# Fitting a nanobody to a RelE/ParE family toxin

This site asks a binder to cover greasy helical surface while accommodating the charged and polar groups around it. The target is a type II toxin-antitoxin system RelE/ParE family toxin from Micrococcales, and the binder is a nanobody.

Target sequence: MTSEHAEHPEAGAELFAAAERLEEAQPGLGHALFAAVREAISAIERYPDAWPPLTGWEREPVVRAKGTTRFPFRVIYVVNEGVPVILAYAHERQRPGYWRRRYDGILGR

Starting nanobody: QVQLVESGGSLVQPGGSLRLSCAASGRFFRYYAFGWFRQAPGKEREFVAAISLSDGSENYADSAKGRFTLSRDNTKNTVYLQMNSLKPDDTAVYYCAAAFFGGRMRSGRGYSYWGQGTQVTVSS

Predicted starting complex, target first:
Amino acid sequence: MTSEHAEHPEAGAELFAAAERLEEAQPGLGHALFAAVREAISAIERYPDAWPPLTGWEREPVVRAKGTTRFPFRVIYVVNEGVPVILAYAHERQRPGYWRRRYDGILGR
Amino acid sequence: QVQLVESGGSLVQPGGSLRLSCAASGRFFRYYAFGWFRQAPGKEREFVAAISLSDGSENYADSAKGRFTLSRDNTKNTVYLQMNSLKPDDTAVYYCAAAFFGGRMRSGRGYSYWGQGTQVTVSS
Repeated sequence: MTSEHAEHPEAGAELFAAAERLEEAQPGLGHALFAAVREAISAIERYPDAWPPLTGWEREPVVRAKGTTRFPFRVIYVVNEGVPVILAYAHERQRPGYWRRRYDGILGR
Repeated sequence: QVQLVESGGSLVQPGGSLRLSCAASGRFFRYYAFGWFRQAPGKEREFVAAISLSDGSENYADSAKGRFTLSRDNTKNTVYLQMNSLKPDDTAVYYCAAAFFGGRMRSGRGYSYWGQGTQVTVSS
């Protein structure tokens, strides 16, 4: 079965910036973040409805999160027209719901 | 953050060969997927070929299979499209596109970064 996802451009930019900072702190950490995110994305593609809905998000379609191994990041996504769309690679210290406008943009609202 | 520059487009006779290059800026090159798309005058942009650098998977449009081959040079942050047995129908502007992880390799909507294009003309 062909796996598939889409990504909000601001999410991609966040991941790149986080990986750059980690790599500057210690060589190899940025690459490790990308590997952990790739595994989380693969899990989302394989089982898009298996990961927990975000607490407090009451809108449809439901926003879900999948944690990464090793790193304090979660992949925040929504399934739109059968395809998981990544809204954010959220560090656990980020303000909840900072990606809200991205959700609206993906849904064409 | 990522900029893509295509090169290698030129005029070539039917049956000839060209190699297109897509040079990518920035680090983390090995986590990108790259897609080649083309657009002929008056037609919609169409998928040609794509490679995911993170897992090595490749996808080719039916029109490209057997004639076009993807390759990469990680030291130059560059992806190549080798085009053999070129036909007049291959005439188009060719675009390189990139995204992390290659979530939708065959769809233009799966790519976040695009080059400016390089013109390929097969003698007509």

Numbering runs sequentially along each chain, without an antibody scheme. The structures and binding effects described here all come from computation, not experiment. Each candidate is compared with its parent, the best design so far, and replaces it only by doing better.

## F28->I

Binder F28, in CDR1, lies between two target helices, against F16, A19, E20, E23, G30, H31 and F34. For predicted binding, F28->I is a large step backward. The candidate cannot be placed reliably, and isoleucine probably cannot fill the space a flat ring occupies.

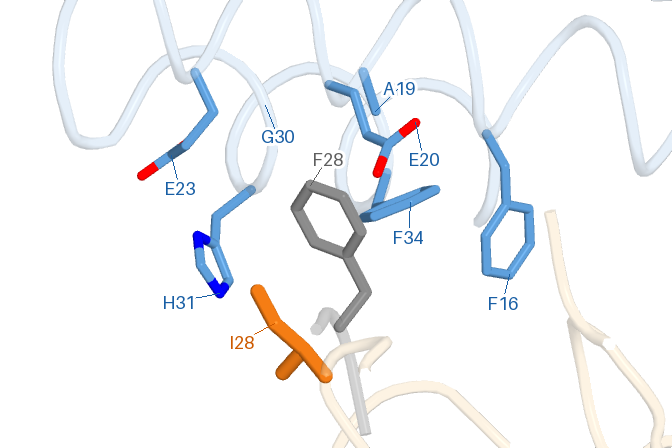
F28->I near target F16, H31 and F34, with the old side chain gray, the new one orange and target residues blue. Here and below, any dashes link polar atoms that lie close in one sampled model; the text goes by what most predictions agree on, which may be fewer bonds.

## R104->F

Binder R104, in CDR3, runs along target E4, H5 and A6, forming a salt bridge with E4. With R104->F, predicted affinity is neither gained nor lost. The ring meets target E4, A6 and V83, and its backbone takes over binder G103's hydrogen bond to target H5. These contacts may offset the lost charge pair.

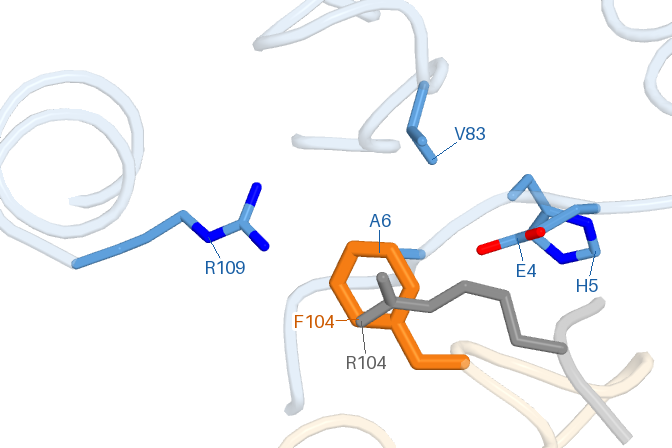
R104->F near target E4, H5, A6 and V83.

## Y31->L

Binder Y31, in CDR1, rests against target H31 and F34 and hydrogen-bonds to the H31 backbone. After Y31->L, the modelled interface is plausibly less stable. No dependable pose emerges, perhaps because leucine offers nonpolar bulk without a hydrogen-bonding group.

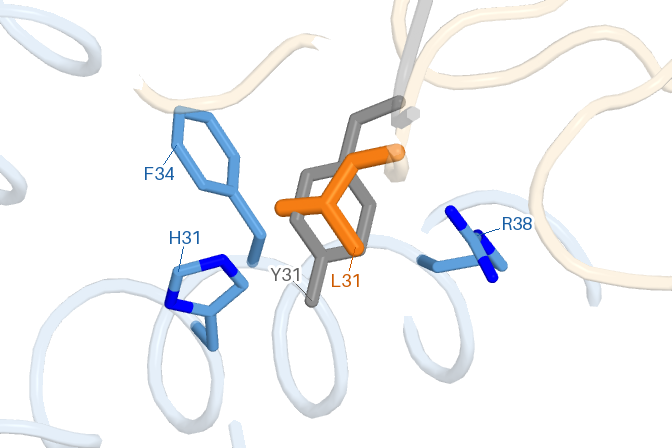
Y31->L near target H31, F34 and R38.

## F28->Y

This change adds a hydroxyl to the binder ring that sits among target F16, H31 and F34. Predicted binding holds. Tyrosine keeps those neighbours and E20, while the nanobody shifts so that its S54 and D55 engage target R38, and D55 comes close to the like-charged target E45. Retaining an aromatic ring probably preserves the essential fit.

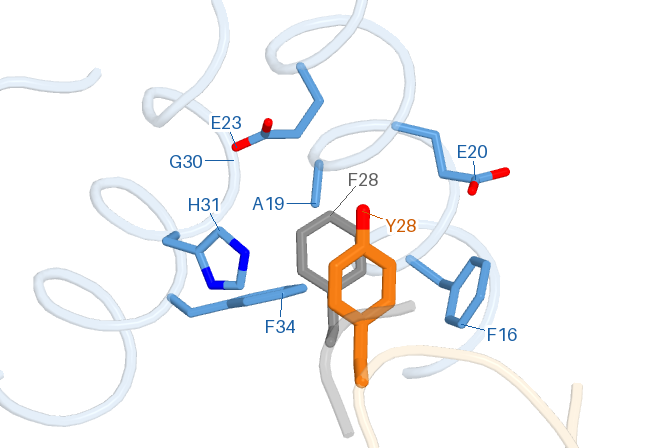
F28->Y near target F16, E20, H31 and F34.

## F101->G

Binder F101, in CDR3, covers target L15, F34, V37, R38 and I41. In predicted binding, F101->G is neither a gain nor a loss. The pose moves, the glycine backbone hydrogen-bonds to target R38, and binder F100 leaves target F16 for L15 and V37. The neighbouring ring seems to compensate for the missing one.

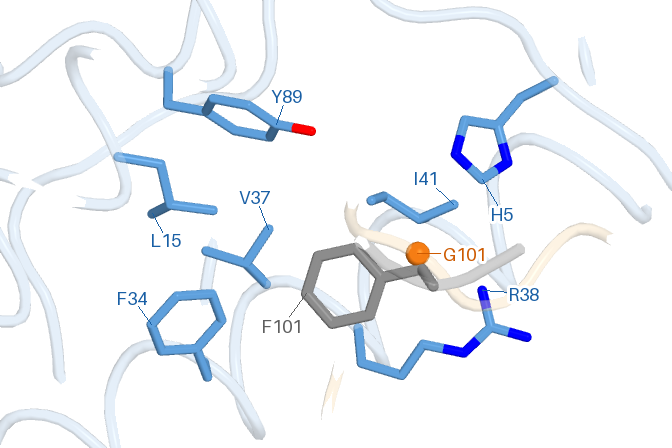
F101->G near target L15, F34, V37, R38 and I41.

## F28->T

Here a small polar residue replaces the binder ring spanning target F16 and F34. As a result, much of the predicted affinity is lost, and the docking becomes uncertain. Like isoleucine, threonine is β-branched and lacks the flat face that this position apparently needs.

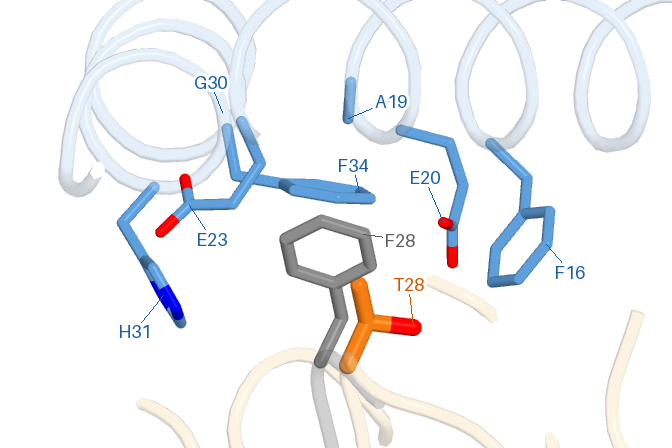
F28->T laid onto the parent's pose, near target F16, H31 and F34.

## F101->Y

This candidate adds a hydroxyl to binder F101, beside target L15, V37 and I41. The computed interface is plausibly less stable. In a shifted pose, tyrosine contacts target H5 instead, leaving L15 and V37 to binder F100. The enlarged ring may not fit the original space.

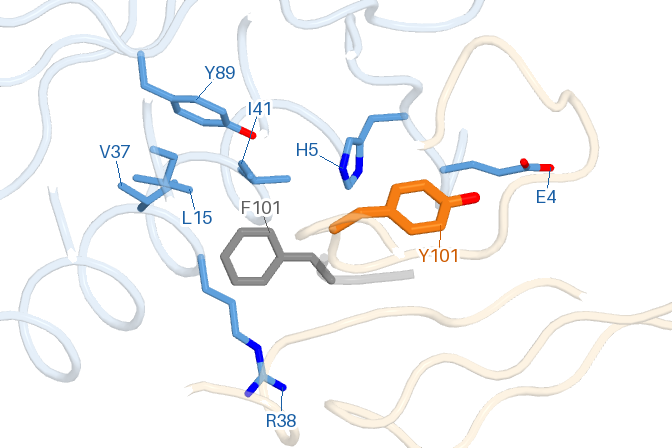
F101->Y near target H5, L15, V37 and I41.

## R104->Q

Glutamine removes the charge that binder R104 pairs with target E4. Modelled binding holds. The new side chain retains only the contact with target A6, which suggests that the salt bridge contributes little.

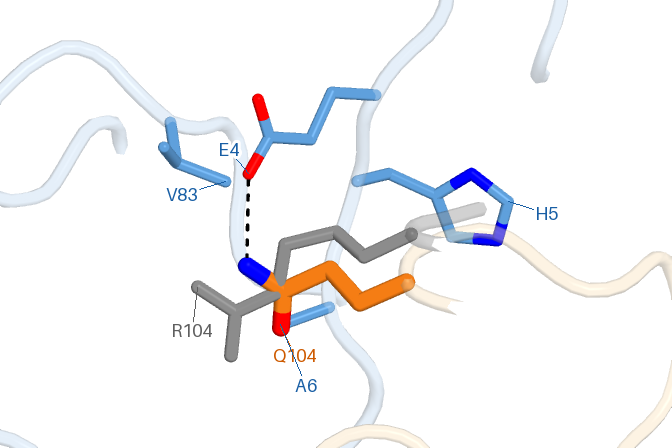
R104->Q near target E4, H5 and A6.

## R27->G

Binder R27, in CDR1, forms a salt bridge with target E20 and leans against E23. For predicted binding, R27->G is level with the parent. Glycine merely grazes target F16, so this charge pair also looks dispensable, perhaps because water competes for it.

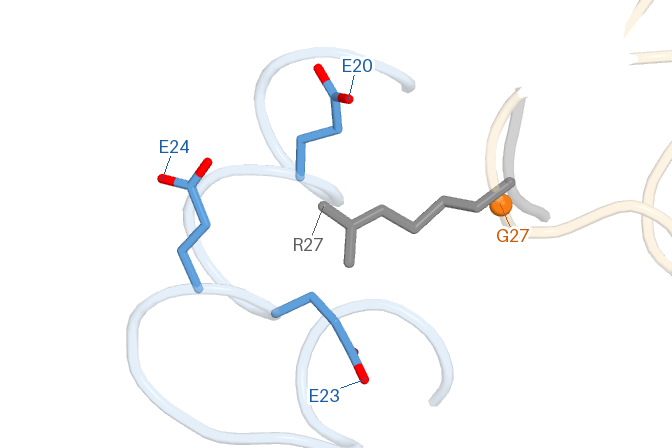
R27->G near target E20, E23 and E24.

## G103->A

Binder G103, in CDR3, makes a backbone-to-backbone hydrogen bond with target H5. Affinity is computed to be neither gained nor lost with G103->A. The bond disappears, but binder F100 picks up target L15 and binder S112 meets target P9, possibly balancing the loss.

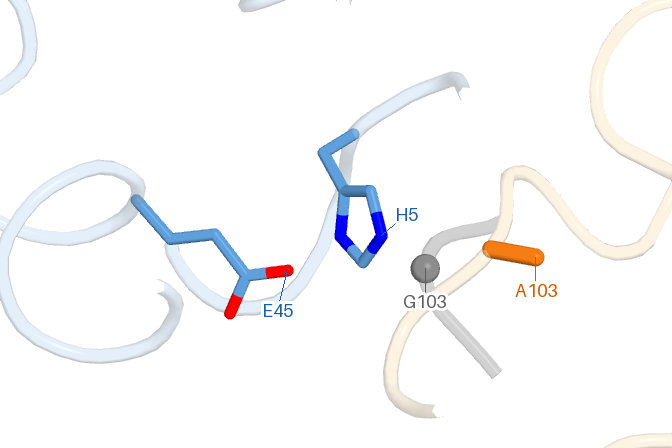
G103->A near target H5 and E45.

## Y31->G

Glycine strips away the binder side chain that lies against target H31 and F34. The predicted interface is plausibly less stable. The candidate has no trustworthy placement, and losing both the ring's coverage and its hydrogen bond is a likely cause.

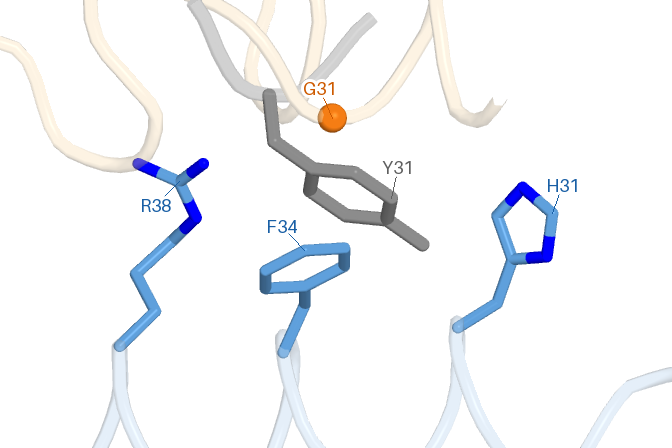
Y31->G near target H31, F34 and R38.

## Y31->N

A short amide now replaces the binder tyrosine that hydrogen-bonds to target H31. Predicted binding worsens, and the pose is again unresolved. Polarity alone seems insufficient, and asparagine may be too short to reach a partner.

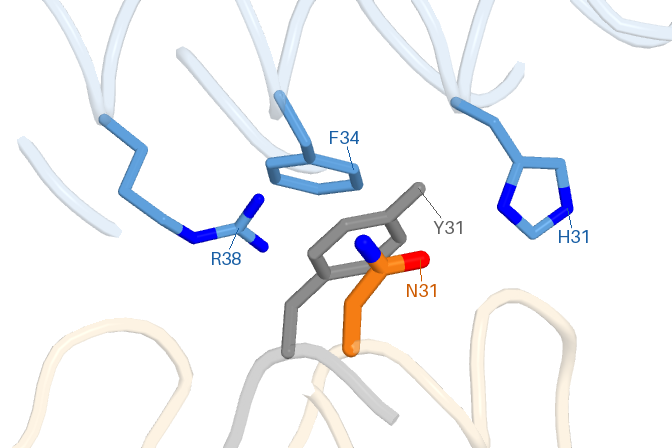
Y31->N near target H31, F34 and R38.

## Y31->E

This change puts a negative charge where binder Y31 touches target H31 and F34. In predicted binding, Y31->E is an improvement, and the candidate becomes the parent. Glutamate keeps both neighbours, hydrogen-bonds to target H31 and adds a salt bridge with target R38. Elsewhere, binder M105 meets target H5, while the R27 bridge to target E20 and the G103 bond to target H5 disappear. Glutamate probably supplies a reach and charge that leucine, glycine and asparagine lack.

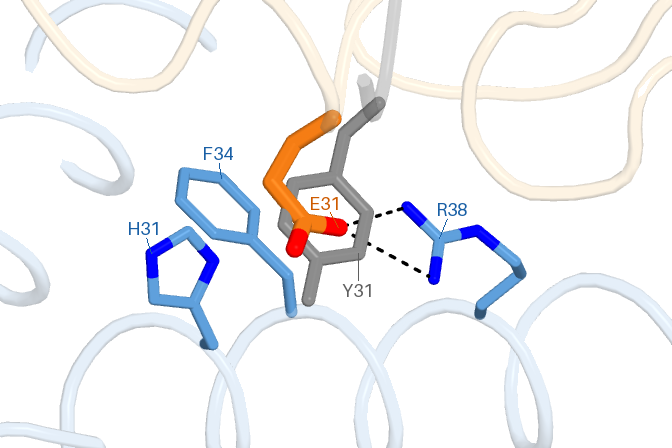
Y31->E near target H31, F34 and R38.

## F101->T

In the parent carrying E31, binder F101 contacts target L15, V37, R38 and I41. With F101->T, predicted affinity is gained, and this change is also carried forward. Threonine hydrogen-bonds to target H5 and nestles against I41 and Y89, while binder Y113 gains a bond to the target G12 backbone. A compact side chain may put a hydroxyl where tyrosine cannot and glycine has none, although those were tried on the earlier parent.

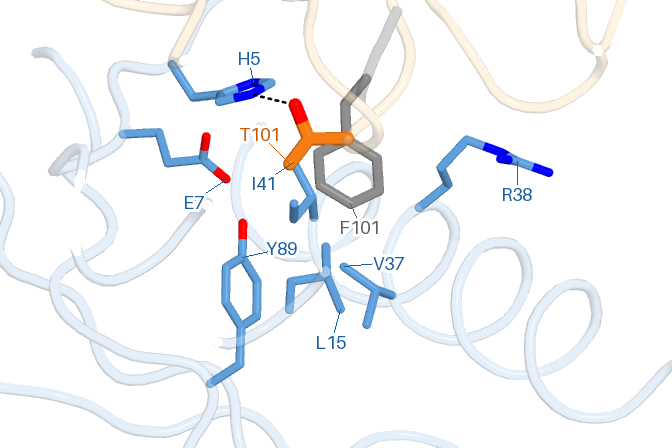
F101->T near target H5, I41 and Y89.

## S112->P

Binder S112, in CDR3, hydrogen-bonds to target E7. After S112->P, the modelled interface is plausibly less stable. Proline only brushes target E7 and P9. It cannot donate a hydrogen bond and also constrains the backbone, either of which could explain the cost.

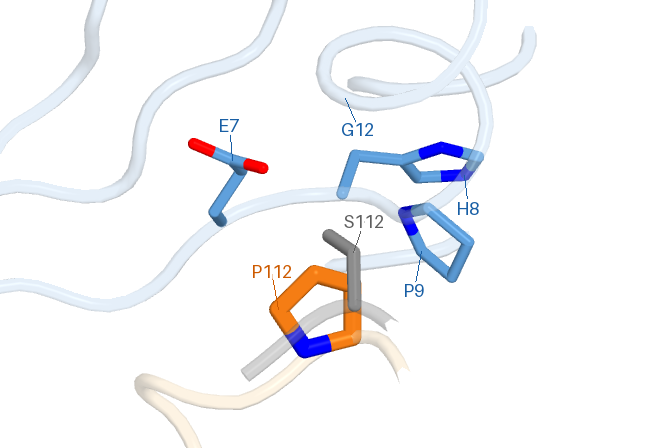
S112->P near target E7, H8, P9 and G12.

## F100->L

Binder F100, in CDR3, sits against target F16 and F34. Computed binding worsens with F100->L. Leucine keeps target F34 but trades F16 for L15 and V37, and binder R30 loses its hydrogen bond to target H31. An aromatic ring probably suits the two target phenylalanines better.

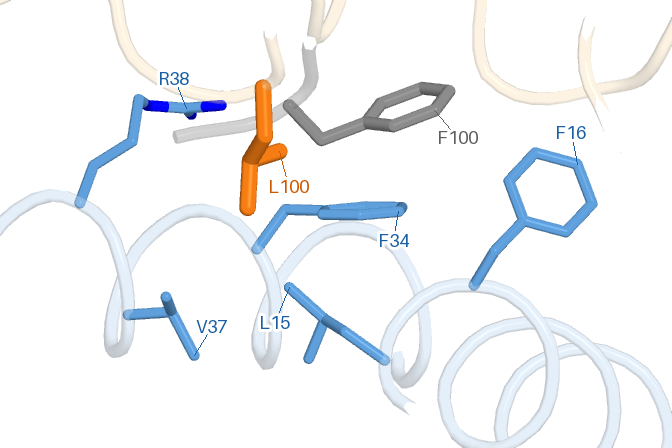
F100->L near target L15, F16, F34 and V37.

## G102->Q

Binder G102, in CDR3, makes only glancing contact with target H5 and R38. For predicted binding, G102->Q is a large step backward. Glutamine hardly engages the target, and the damage appears elsewhere: binder R30, F100 and R109 lose contacts with target H31, F16 and E7, respectively, although some new packing forms. The local contacts do not explain this, but the loop may need glycine's backbone freedom.

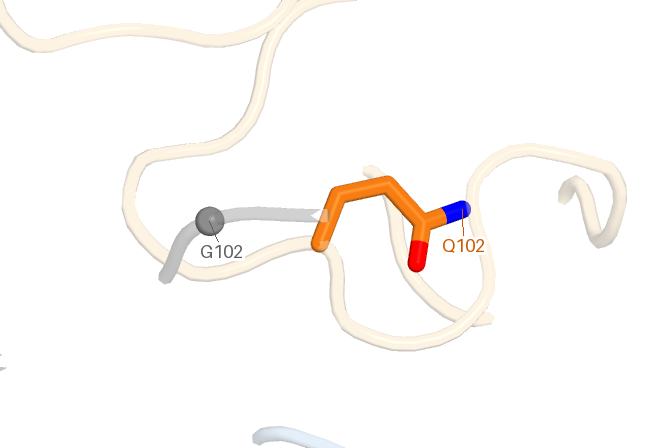
G102->Q with the parent laid onto the new pose, and no target residue close enough to draw.

## R27->K

In the current parent, binder R27 forms a salt bridge with target E24. With R27->K, predicted affinity is neither gained nor lost. Lysine only skims target F16 and E20, which agrees with the glycine candidate in suggesting that a bridge here matters little.

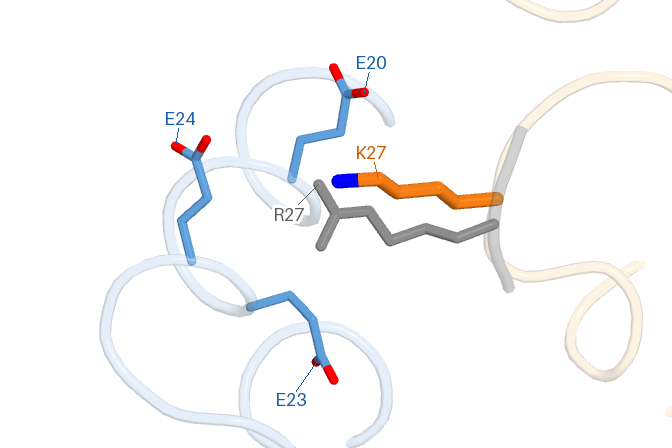
R27->K near target E20, E23 and E24.

## The final design: Y31->E/F101->T

The best design carries Y31->E/F101->T. Its predicted binding is far better than that of the starting nanobody, though the modelled interface is only moderately certain.

Final sequence: QVQLVESGGSLVQPGGSLRLSCAASGRFFREYAFGWFRQAPGKEREFVAAISLSDGSENYADSAKGRFTLSRDNTKNTVYLQMNSLKPDDTAVYYCAAAFTGGRMRSGRGYSYWGQGTQVTVSS

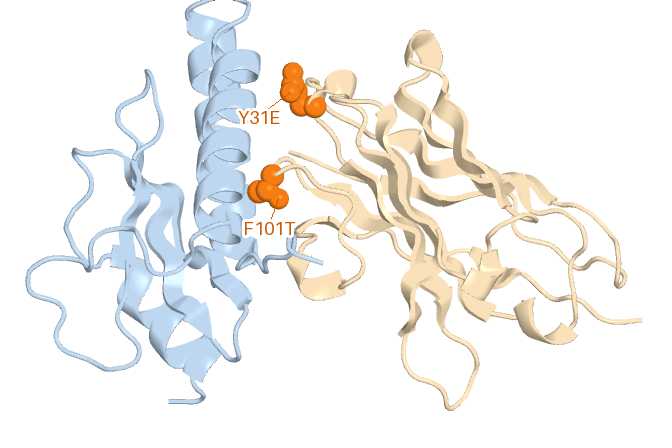
The whole final complex, with the target pale blue, the binder pale orange and the changed side chains as orange spheres.

## What this target wants

The predictions favor an aromatic core, with phenylalanine or tyrosine at binder position 28 and phenylalanine at 100, both facing target F16 and F34. Around that core they favor well-placed polar groups: glutamate at 31 for target H31 and R38, threonine at 101 for target H5, I41 and Y89, and serine at 112 for target E7. Glycine is worth keeping at 102.

They disfavor isoleucine or threonine at binder position 28, leucine, glycine or asparagine at 31, leucine at 100, tyrosine at 101, glutamine at 102 and proline at 112. Positions 27, 103 and 104 tolerate the changes tried. Salt bridges therefore need judging individually: those to the target's glutamates appear expendable, while the one to R38, beside the aromatic core, accompanies a predicted gain.